Substitutions in a minibinder against a putative conserved transmembrane protein from Mycobacterium

Target, a mycobacterial putative conserved transmembrane protein (possibly one domain of it): MLTGYTHWTTPDREFNRDSRTVVQVATGMAEAVASFSPTAPNASVDRAAAMMVPDRAQAFKEQYAKSSADLVQRKVTAQAATLSAGVEALGPADASVAVILRVTQNSPGQPPSQAAPAVRVTLTKRGNDWLVLDVTPINSR

Starting binder: SSELTLEEAIEILKKYGVPDSFIEKVKELAKDPEFKKVFISFVELLAKSPGGPFFAFFFLITLNLFFAKGDDKKGKEDLLEALQALKDSLASQ

Backbone model:
């Protein structure tokens, strides 16, 4: 029989560690997806794909390459930073995190742009790793 | 007050470098009247917003992730909600 003191602290420590981990992975993913540099167009996508479940990461990279050509041609930069993030759900093997970003975009010949989009990042635990299943725009309200 | 037709909205989206393969998928999705309405509204906002190129790209990333999951009924409902969220984000700039 475990003592009540030892038993109650172990589940709380795992939950708190998982909460921090899923937030760190989710915010890193959201920032990577929403960031772009035309001189290194693969850097953000490679970082994002490295956080994804492997069976989805390859398809994501291939489609990203098709979608980014206009941004390269227009010399668009986008820099994303997290304004806030919160765990919406956390189970033993699944999680959902809402992330609000600040995205600053610039391109020659257009006024600078700043936006605060929100995304939902869904994650699954594979072994000891939390990996991203999906990133979806959401309304923060 | 003037609204774009679907064909006009598609032509605007092409100017943001949307691949032809995505255009065909958007046309198929736009057979749903609710998707068509939200899509046209989103493109109207893109065209008049300095963030247009980024939000067009973000829409394409959303489509990529949608098609990677398969396009069942649940996925199509999620895509419509995501498009509405992109539109609302762009409108609130």
């Amino acid at each position: 029989m475990l003592t009540g003191y030892t038993h109650w602290t172990t589940p709380d420590r795992e939950f708190n560690r998982d909460s921090r981990t899923v937030v760190q992975v989710a915010t890193g993913m959201a920032e990577a997806v929403a960031s772009f540099s035309p001189t290194a167009p693969n850097a953000s996508v490679d970082r994002a794909a490295a956080m994804m479940v492997p069976d989805r990461a390859q398809a994501f990279k291939e489609q990203y390459a098709k979608s980014s050509a206009d941004l390269v041609q227009r010399k668009v930069t986008a820099q994303a930073a997290t304004l806030s993030a919160g765990v919406e759900a956390l189970g033993p093997a699944d999680a959902s995190v809402a992330v609000i970003l600040r995205v600053t975009q610039n391109s020659p010949g257009q006024p600078p742009s700043q936006a605060a989009p929100a995304v939902r990042v869904t994650l699954t635990k594979r072994g000891n790793d939390w990996l991203v299943l999906d990133v979806t725009p959401i309304n923060s309200r | 007050s003037s609204e774009l037709t679907l064909e006009e909205a598609i032509e605007i989206l092409k100017k943001y470098g949307v691949p032809d393969s995505f255009i065909e998928k958007v046309k198929e999705l736009a057979k749903d009247p609710e998707f068509k309405k939200v899509f046209i509204s989103f493109v109207e906002l893109l065209a008049k917003s300095p963030g247009g190129p980024f939000f067009a790209f973000f829409f394409l990333i959303t489509l990529n992730l949608f098609f990677a999951k398969g396009d069942d009924k649940k996925g199509k409902e999620d895509l419509l909600e995501a498009l509405q969220a992109l539109k609302d984000s762009l409108a609130s700039q």

All structures and binding effects here were computed rather than measured, and could be mistaken.

The first variant combined P53A and F57L in helix 4 of the starting binder, the initial reference. P53 had grazed the target's L71, R74, V76, Q105 and Q110, while F57 had packed against its Y64, S67, S68 and L71. The predicted effect on binding was strongly unfavorable. A53 only brushed Q105, and L57 kept Y64 and L71 but lost the serines. Both smaller residues probably covered less surface, though their effects could not be separated.

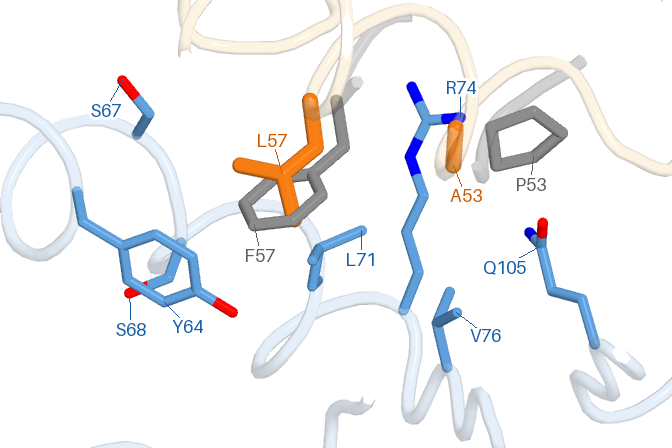
F57L and P53A near target Y64, L71 and R74, with old side chains in gray, new ones in orange and target residues in blue. Here and below, any dashes link polar atoms that lie close in one sampled model; some don't hold up in repeat predictions, and the text doesn't count them.

F55Y, F58M and L65M came next, all in helix 4. F55 had rested on the target's A115, F58 on its P117 and V119, and L65 on its F60 and V135. Compared with the reference, this binder showed a predicted gain in affinity, and it became the new reference. M65 kept leucine's partners and added D134, perhaps because its flexible chain reached farther. Y55 and M58 touched the target only lightly, so the contacts did not fully explain the gain.

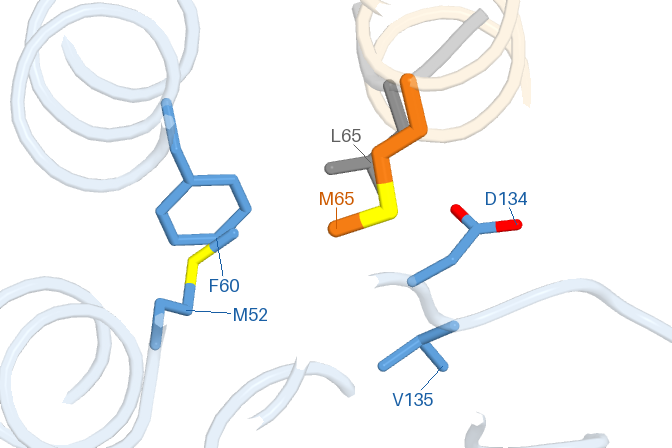
L65M beside target M52, F60, D134 and V135.

P53E replaced a binder proline that now lay against the target's R74. The variant showed reduced binding in the model. E53 formed a salt bridge with R74, but the binder's F57 lost target S67 and its Q93 lost target A115. An exposed charge pair may have been poor compensation for proline's rigidity at the start of the helix.

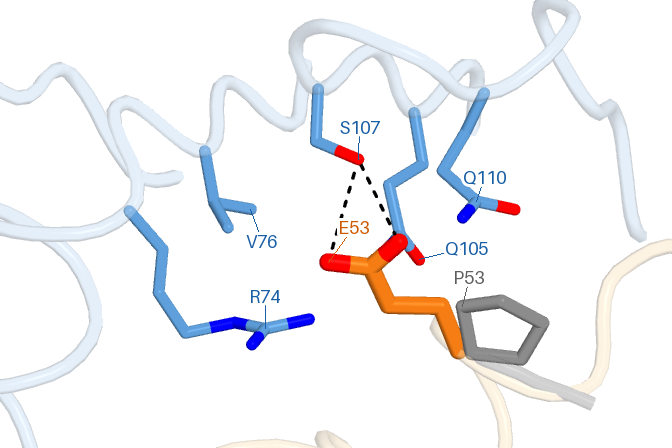
P53E near target R74, V76 and Q105, with the old binder laid onto the new pose.

Y55N and M65W were joined by D88H in helix 5. Y55 had skimmed the target's Q105, A115 and P117, M65 had packed on its F60, D134 and V135, and D88 had formed a salt bridge with its R141. Predicted binding fell sharply. The complex could not be placed reliably, leaving no new contacts to interpret. Crowding by tryptophan, loss of the tyrosine ring and loss of the charge pair were all possible causes.

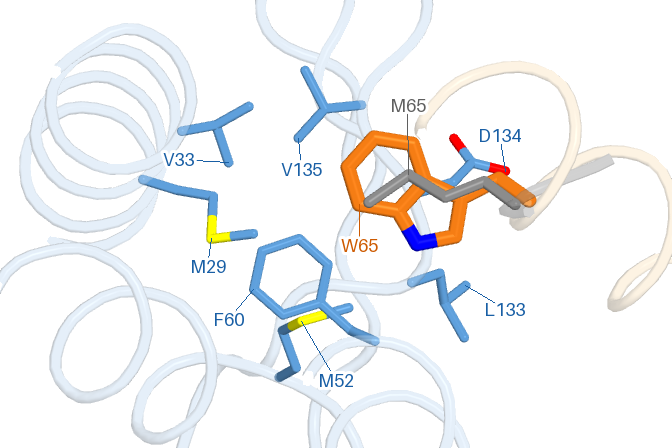
M65W among target V33, M52, F60 and V135.

Y16H, in helix 1, was paired with F57Y. Y16 had leaned on the target's R74, and F57 on its Y64, S67, S68 and L71. The prediction for binding was unfavorable. H16 made only faint contact with D70 and R74. Y57 hydrogen-bonded to the backbone of target V33 but, like leucine earlier, lost the serines. The new bond apparently did not make up for looser packing at the two positions.

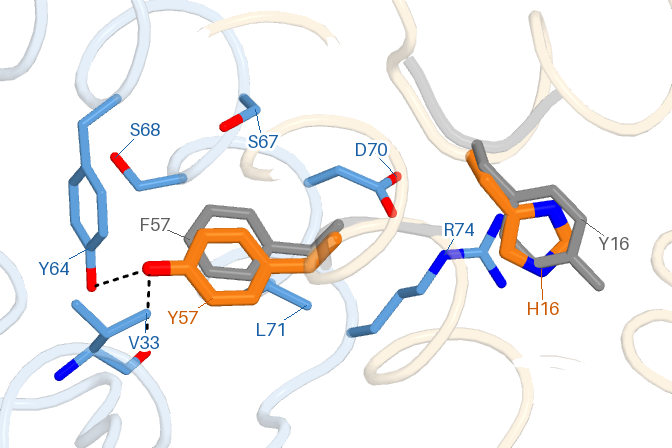
F57Y and Y16H with target V33, Y64, L71 and R74.

F54I changed a helix 4 residue that had packed on the target's A34, A78, V103 and Q105. Modelled affinity rose relative to the reference, and this variant took its place. The binder shifted, setting I54 against target V103, Q105, S113, Q114, A115 and P117. The binder's P19 and F22 gained target S67 and K66 respectively, although F57 lost Y64 and S67. A compact, branched hydrophobic side chain seemed to fit these target strands better than a ring.

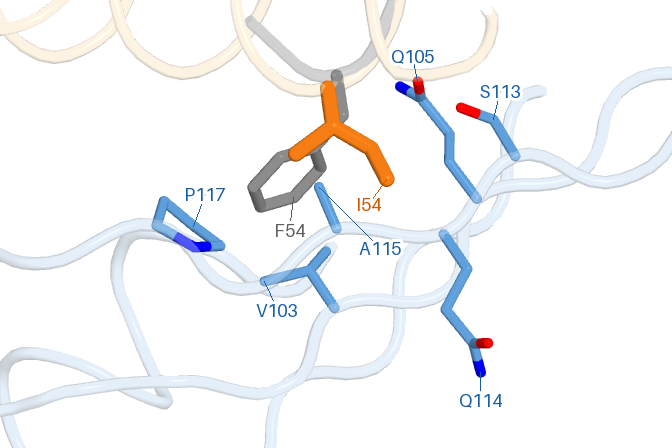
F54I against target V103, Q105 and S113 to A115, with the old binder laid onto the new pose.

D78N altered a helix 5 residue with no persistent target contact. The variant showed essentially unchanged predicted binding, and the reference was kept. N78 also stayed clear of the target, so removing this charge probably had little bearing on the interface.

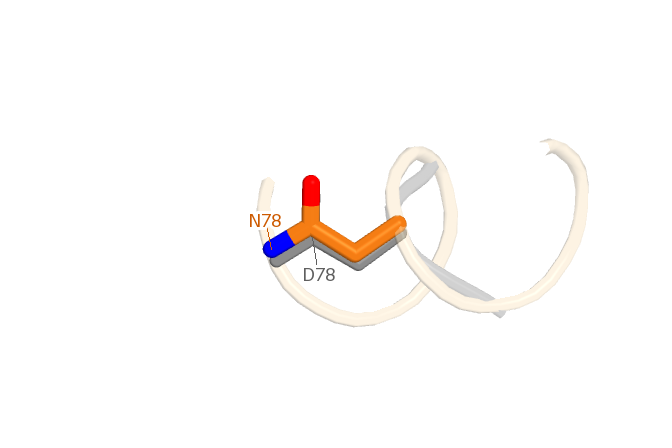
D78N, with no target residue close enough to be drawn.

N64L, F67N and K69L were made together in helix 4. N64 had touched the target's F60 and Q63, F67 its Q63, and K69 its R56 and D134, forming a salt bridge with the latter. In the model, binding moved neither up nor down appreciably, so none was kept. L64 added target Y64, N67 hydrogen-bonded to Q63, and L69 retained its packing without the salt bridge. Either that bridge mattered little or the new contacts offset its loss.

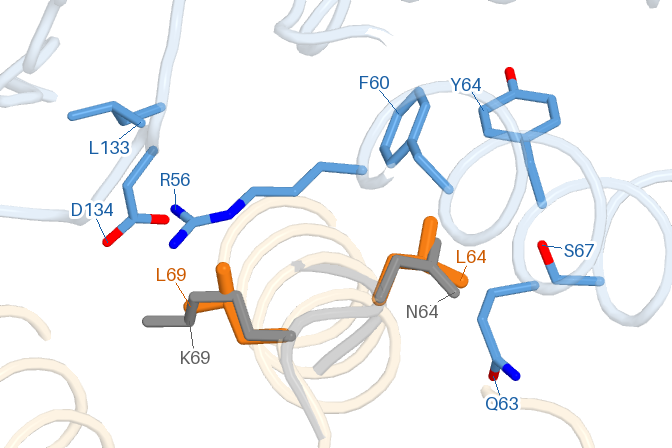
N64L and K69L near target R56, F60, Y64 and D134.

M58F restored the starting phenylalanine, alongside S89V in helix 5. M58 had packed on the target's P117, and S89 had hydrogen-bonded to the backbone of its S140. The computed effect on binding was strongly unfavorable. The binder moved, with F58 now against target V33, A34 and V119 and V89 against P117, while its P19 and F22 lost target S67 and K66. The larger ring may have disturbed the pose adopted with I54, but valine also removed a hydrogen bond.

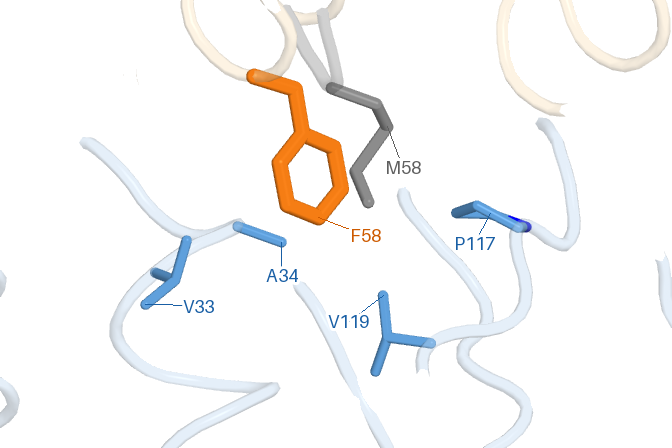
M58F among target V33, A34, P117 and V119.

Another variant carried I54N, N64L and S92V. I54 had been seated on the target's V103, Q105, S113 to A115 and P117, N64 had touched its F60 and Q63, and S92 had grazed its R141. This binder showed a large predicted loss of affinity against the reference. The pose changed, N54 merely brushed Q105, and neither L64 nor V92 held a contact. Since N64L had appeared in a neutral variant, the small polar residue at 54 was the likeliest cause, although it was not tested alone.

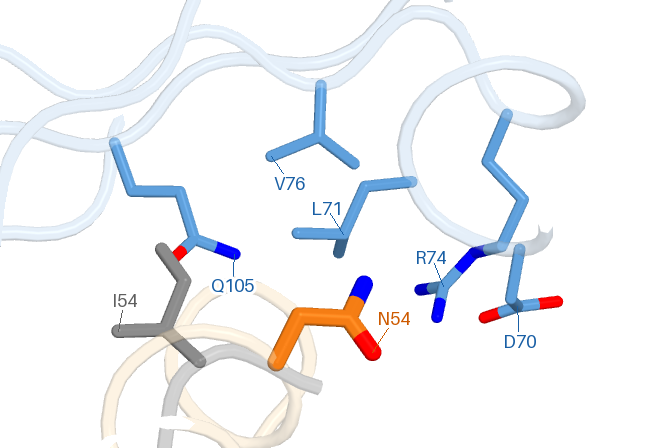
I54N near target L71, R74, V76 and Q105, with the old binder laid onto the new pose.

P19Q, in a binder loop, was combined with Y55D and K69W. P19 had packed on the target's K66 and S67, Y55 on its A115 and P117, and K69 on its R56 and D134. The variant showed greatly reduced binding in the model, and no dependable pose emerged. Aspartate would suit the nonpolar A115 and P117 poorly, but a loosened loop or the bulky tryptophan could also have been responsible.

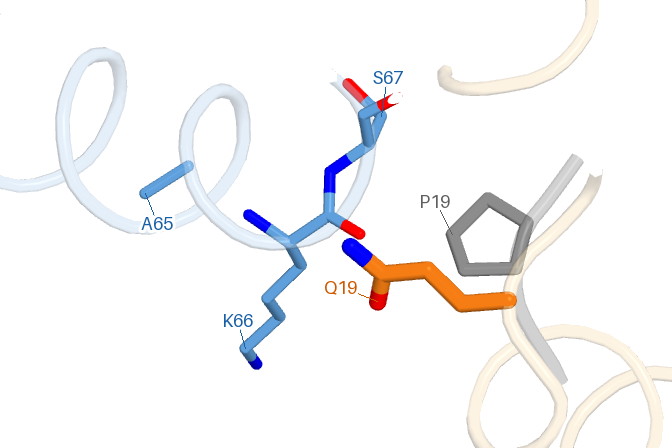
P19Q near target A65, K66 and S67, with the variant laid onto the earlier design's pose.

Y55R and L60I followed, both in helix 4. Y55 had covered the target's A115 and P117, and L60 had rested on its S67. Computed binding dropped steeply. Both new residues barely reached those partners, and the binder's S89 lost its hydrogen bond to target S140. The tyrosine ring probably suited this nonpolar patch better than a charged chain, though isoleucine's different branching may have contributed.

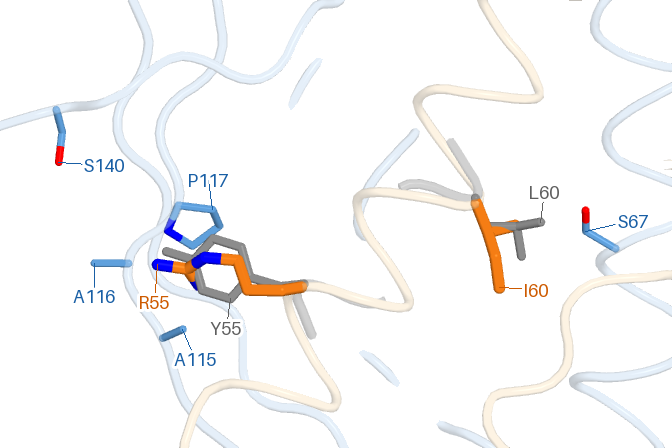
Y55R and L60I with target S67, A115 and P117.

N64V was paired with A82Q in helix 5. N64 had contacted the target's F60 and Q63, and A82 its P137. The predicted effect on binding was favorable, and the variant became the reference. V64 added target Y64 and Q82 added T136, while the binder's I61 gained target Y64 and its Q93 hydrogen-bonded to the backbone of A116. Valine plausibly suited the aromatic surroundings, but leucine had also reached Y64 without a net gain, and neither substitution could be credited alone.

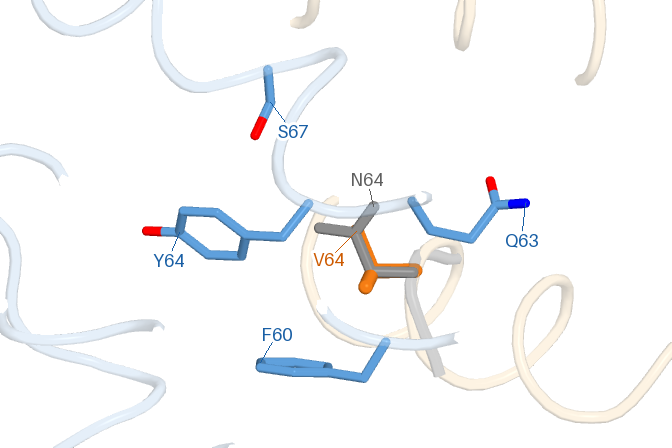
N64V beside target F60, Q63, Y64 and S67.

F22K, in helix 2, came with Q82H. F22 had packed on the target's Q63 and K66, and Q82 on its T136 and P137. Predicted affinity showed no real change from the reference, which was retained. K22 hydrogen-bonded to Q63, including its backbone, and H82 kept glutamine's partners. Polar bonds apparently could stand in for the ring's packing at this site.

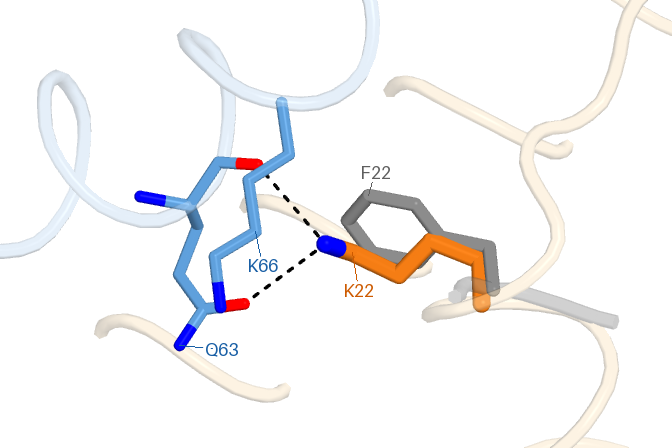
F22K next to target Q63 and K66.

T62R and L86P changed residues in helices 4 and 5 that had both packed on the target's P137. The variant showed much weaker predicted binding. Its placement on the target was too uncertain to assign contacts. Proline could have broken helix 5, and arginine may have been too long for the space beside P137.

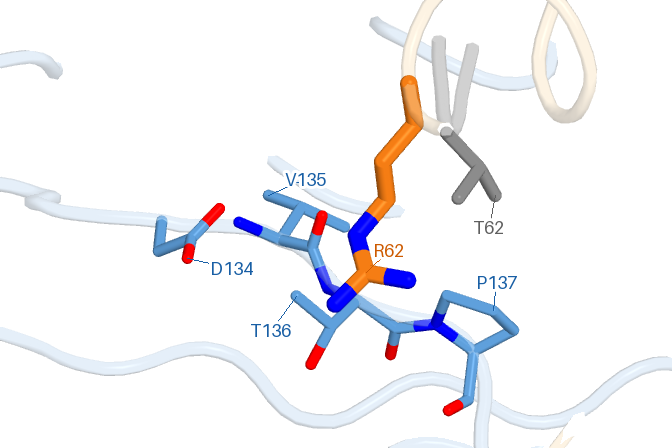
T62R near target D134 to P137, with the variant laid onto the earlier design's pose.

I54H replaced the isoleucine lying on the target's V103, Q105, S113 to A115 and P117, whose backbone also hydrogen-bonded to Q105. Modelled binding moved far downward. H54 kept only V103, A115 and P117, and the binder's P50 lost its backbone bond to target S113. As a lone substitution, it suggested that a flat, polar ring could not fill the site as isoleucine did.

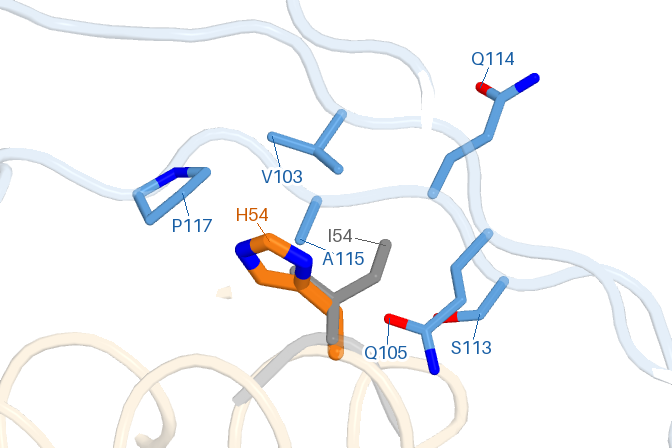
I54H against target V103, Q105, A115 and P117.

K25V, in helix 2, was combined with V64M. K25 had sat near the like charge of the target's K66, and V64 had packed on its F60, Q63 and Y64. The predicted effect on binding was neutral, and neither was adopted. V25 made no lasting contact, and M64 kept valine's partners. The repulsion was probably minor, and position 64 seemed to accept hydrophobic side chains of different lengths.

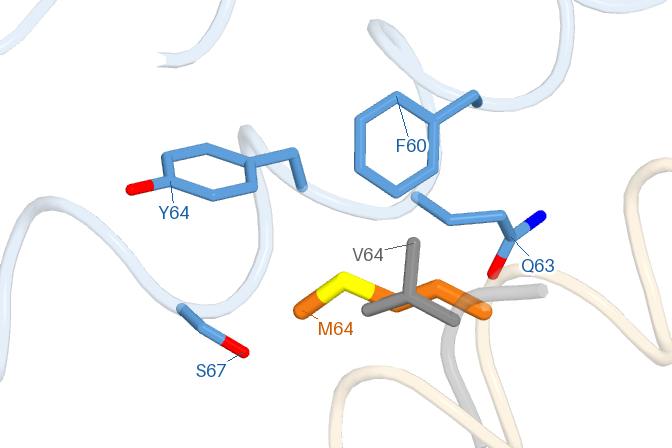
V64M beside target F60, Q63, Y64 and S67.

P53K was made with T62I. P53 had packed on the target's S113, and T62 on its P137. Relative to the reference, the binder showed a predicted loss of affinity. K53 hydrogen-bonded to target Q110 and I62 stayed on P137, but the binder's I54, I61 and A85 lost their respective contacts with the target's Q105 (the backbone bond), Y64 and I138. As with glutamate, a new polar contact may not have repaid the loss of proline, though T62I could have shared the blame.

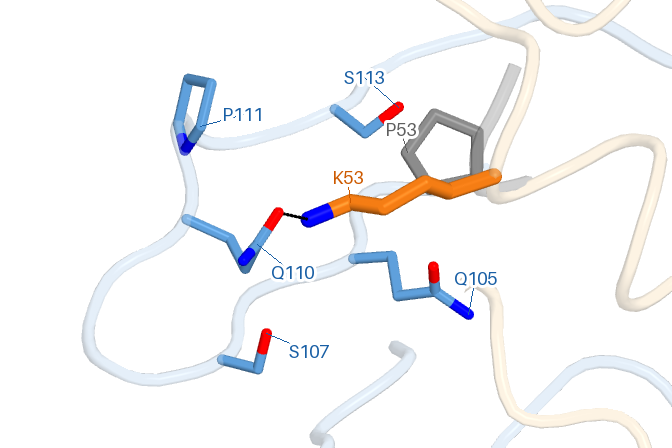
P53K near target Q105, Q110, P111 and S113.

The best design overall carried F54I, F55Y, F58M, N64V, L65M and A82Q. It had a confidently modelled interface and was predicted to bind far better than the starting binder.

Final binder: SSELTLEEAIEILKKYGVPDSFIEKVKELAKDPEFKKVFISFVELLAKSPGGPIYAFMFLITLVMFFAKGDDKKGKEDLLEQLQALKDSLASQ

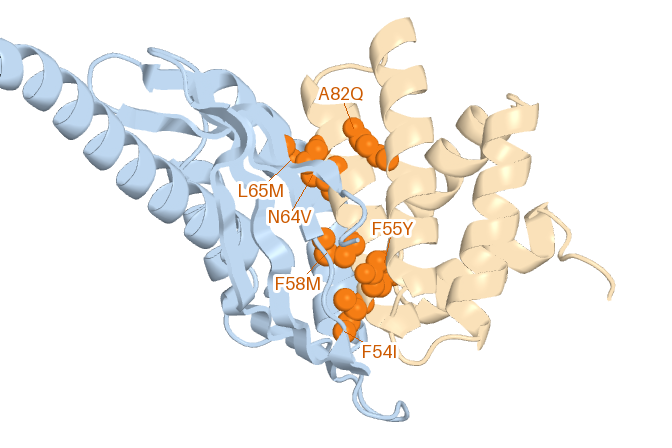
The final complex, with the target in pale blue, the binder in pale orange and side chains that differ from the start as orange spheres.

The predictions favored a largely hydrophobic face on binder helix 4. The clearest preference was at 54, where isoleucine on the target's V103, Q105 and S113 to P117 outperformed phenylalanine and histidine. Around it, the model favored P53, an aromatic residue at 55 over target A115 and P117, F57 against target L71, and methionine at 58. Farther along, it favored medium-sized nonpolar residues at 61, 64 and 65 against the target's F60 and Y64, with T62, Q82 and L86 around its P137. Binder positions 22, 25, 67, 69 and 78 appeared more tolerant, as did histidine at 82.

The predictions argued against replacing P53, putting polar residues at 54, or putting small polar or charged ones at 55. Bulkier residues at 58, 62 and 65 and proline in helix 5 also looked risky, though these were seen only in combination. New hydrogen bonds and salt bridges brought no predicted gain when they came at the expense of close packing.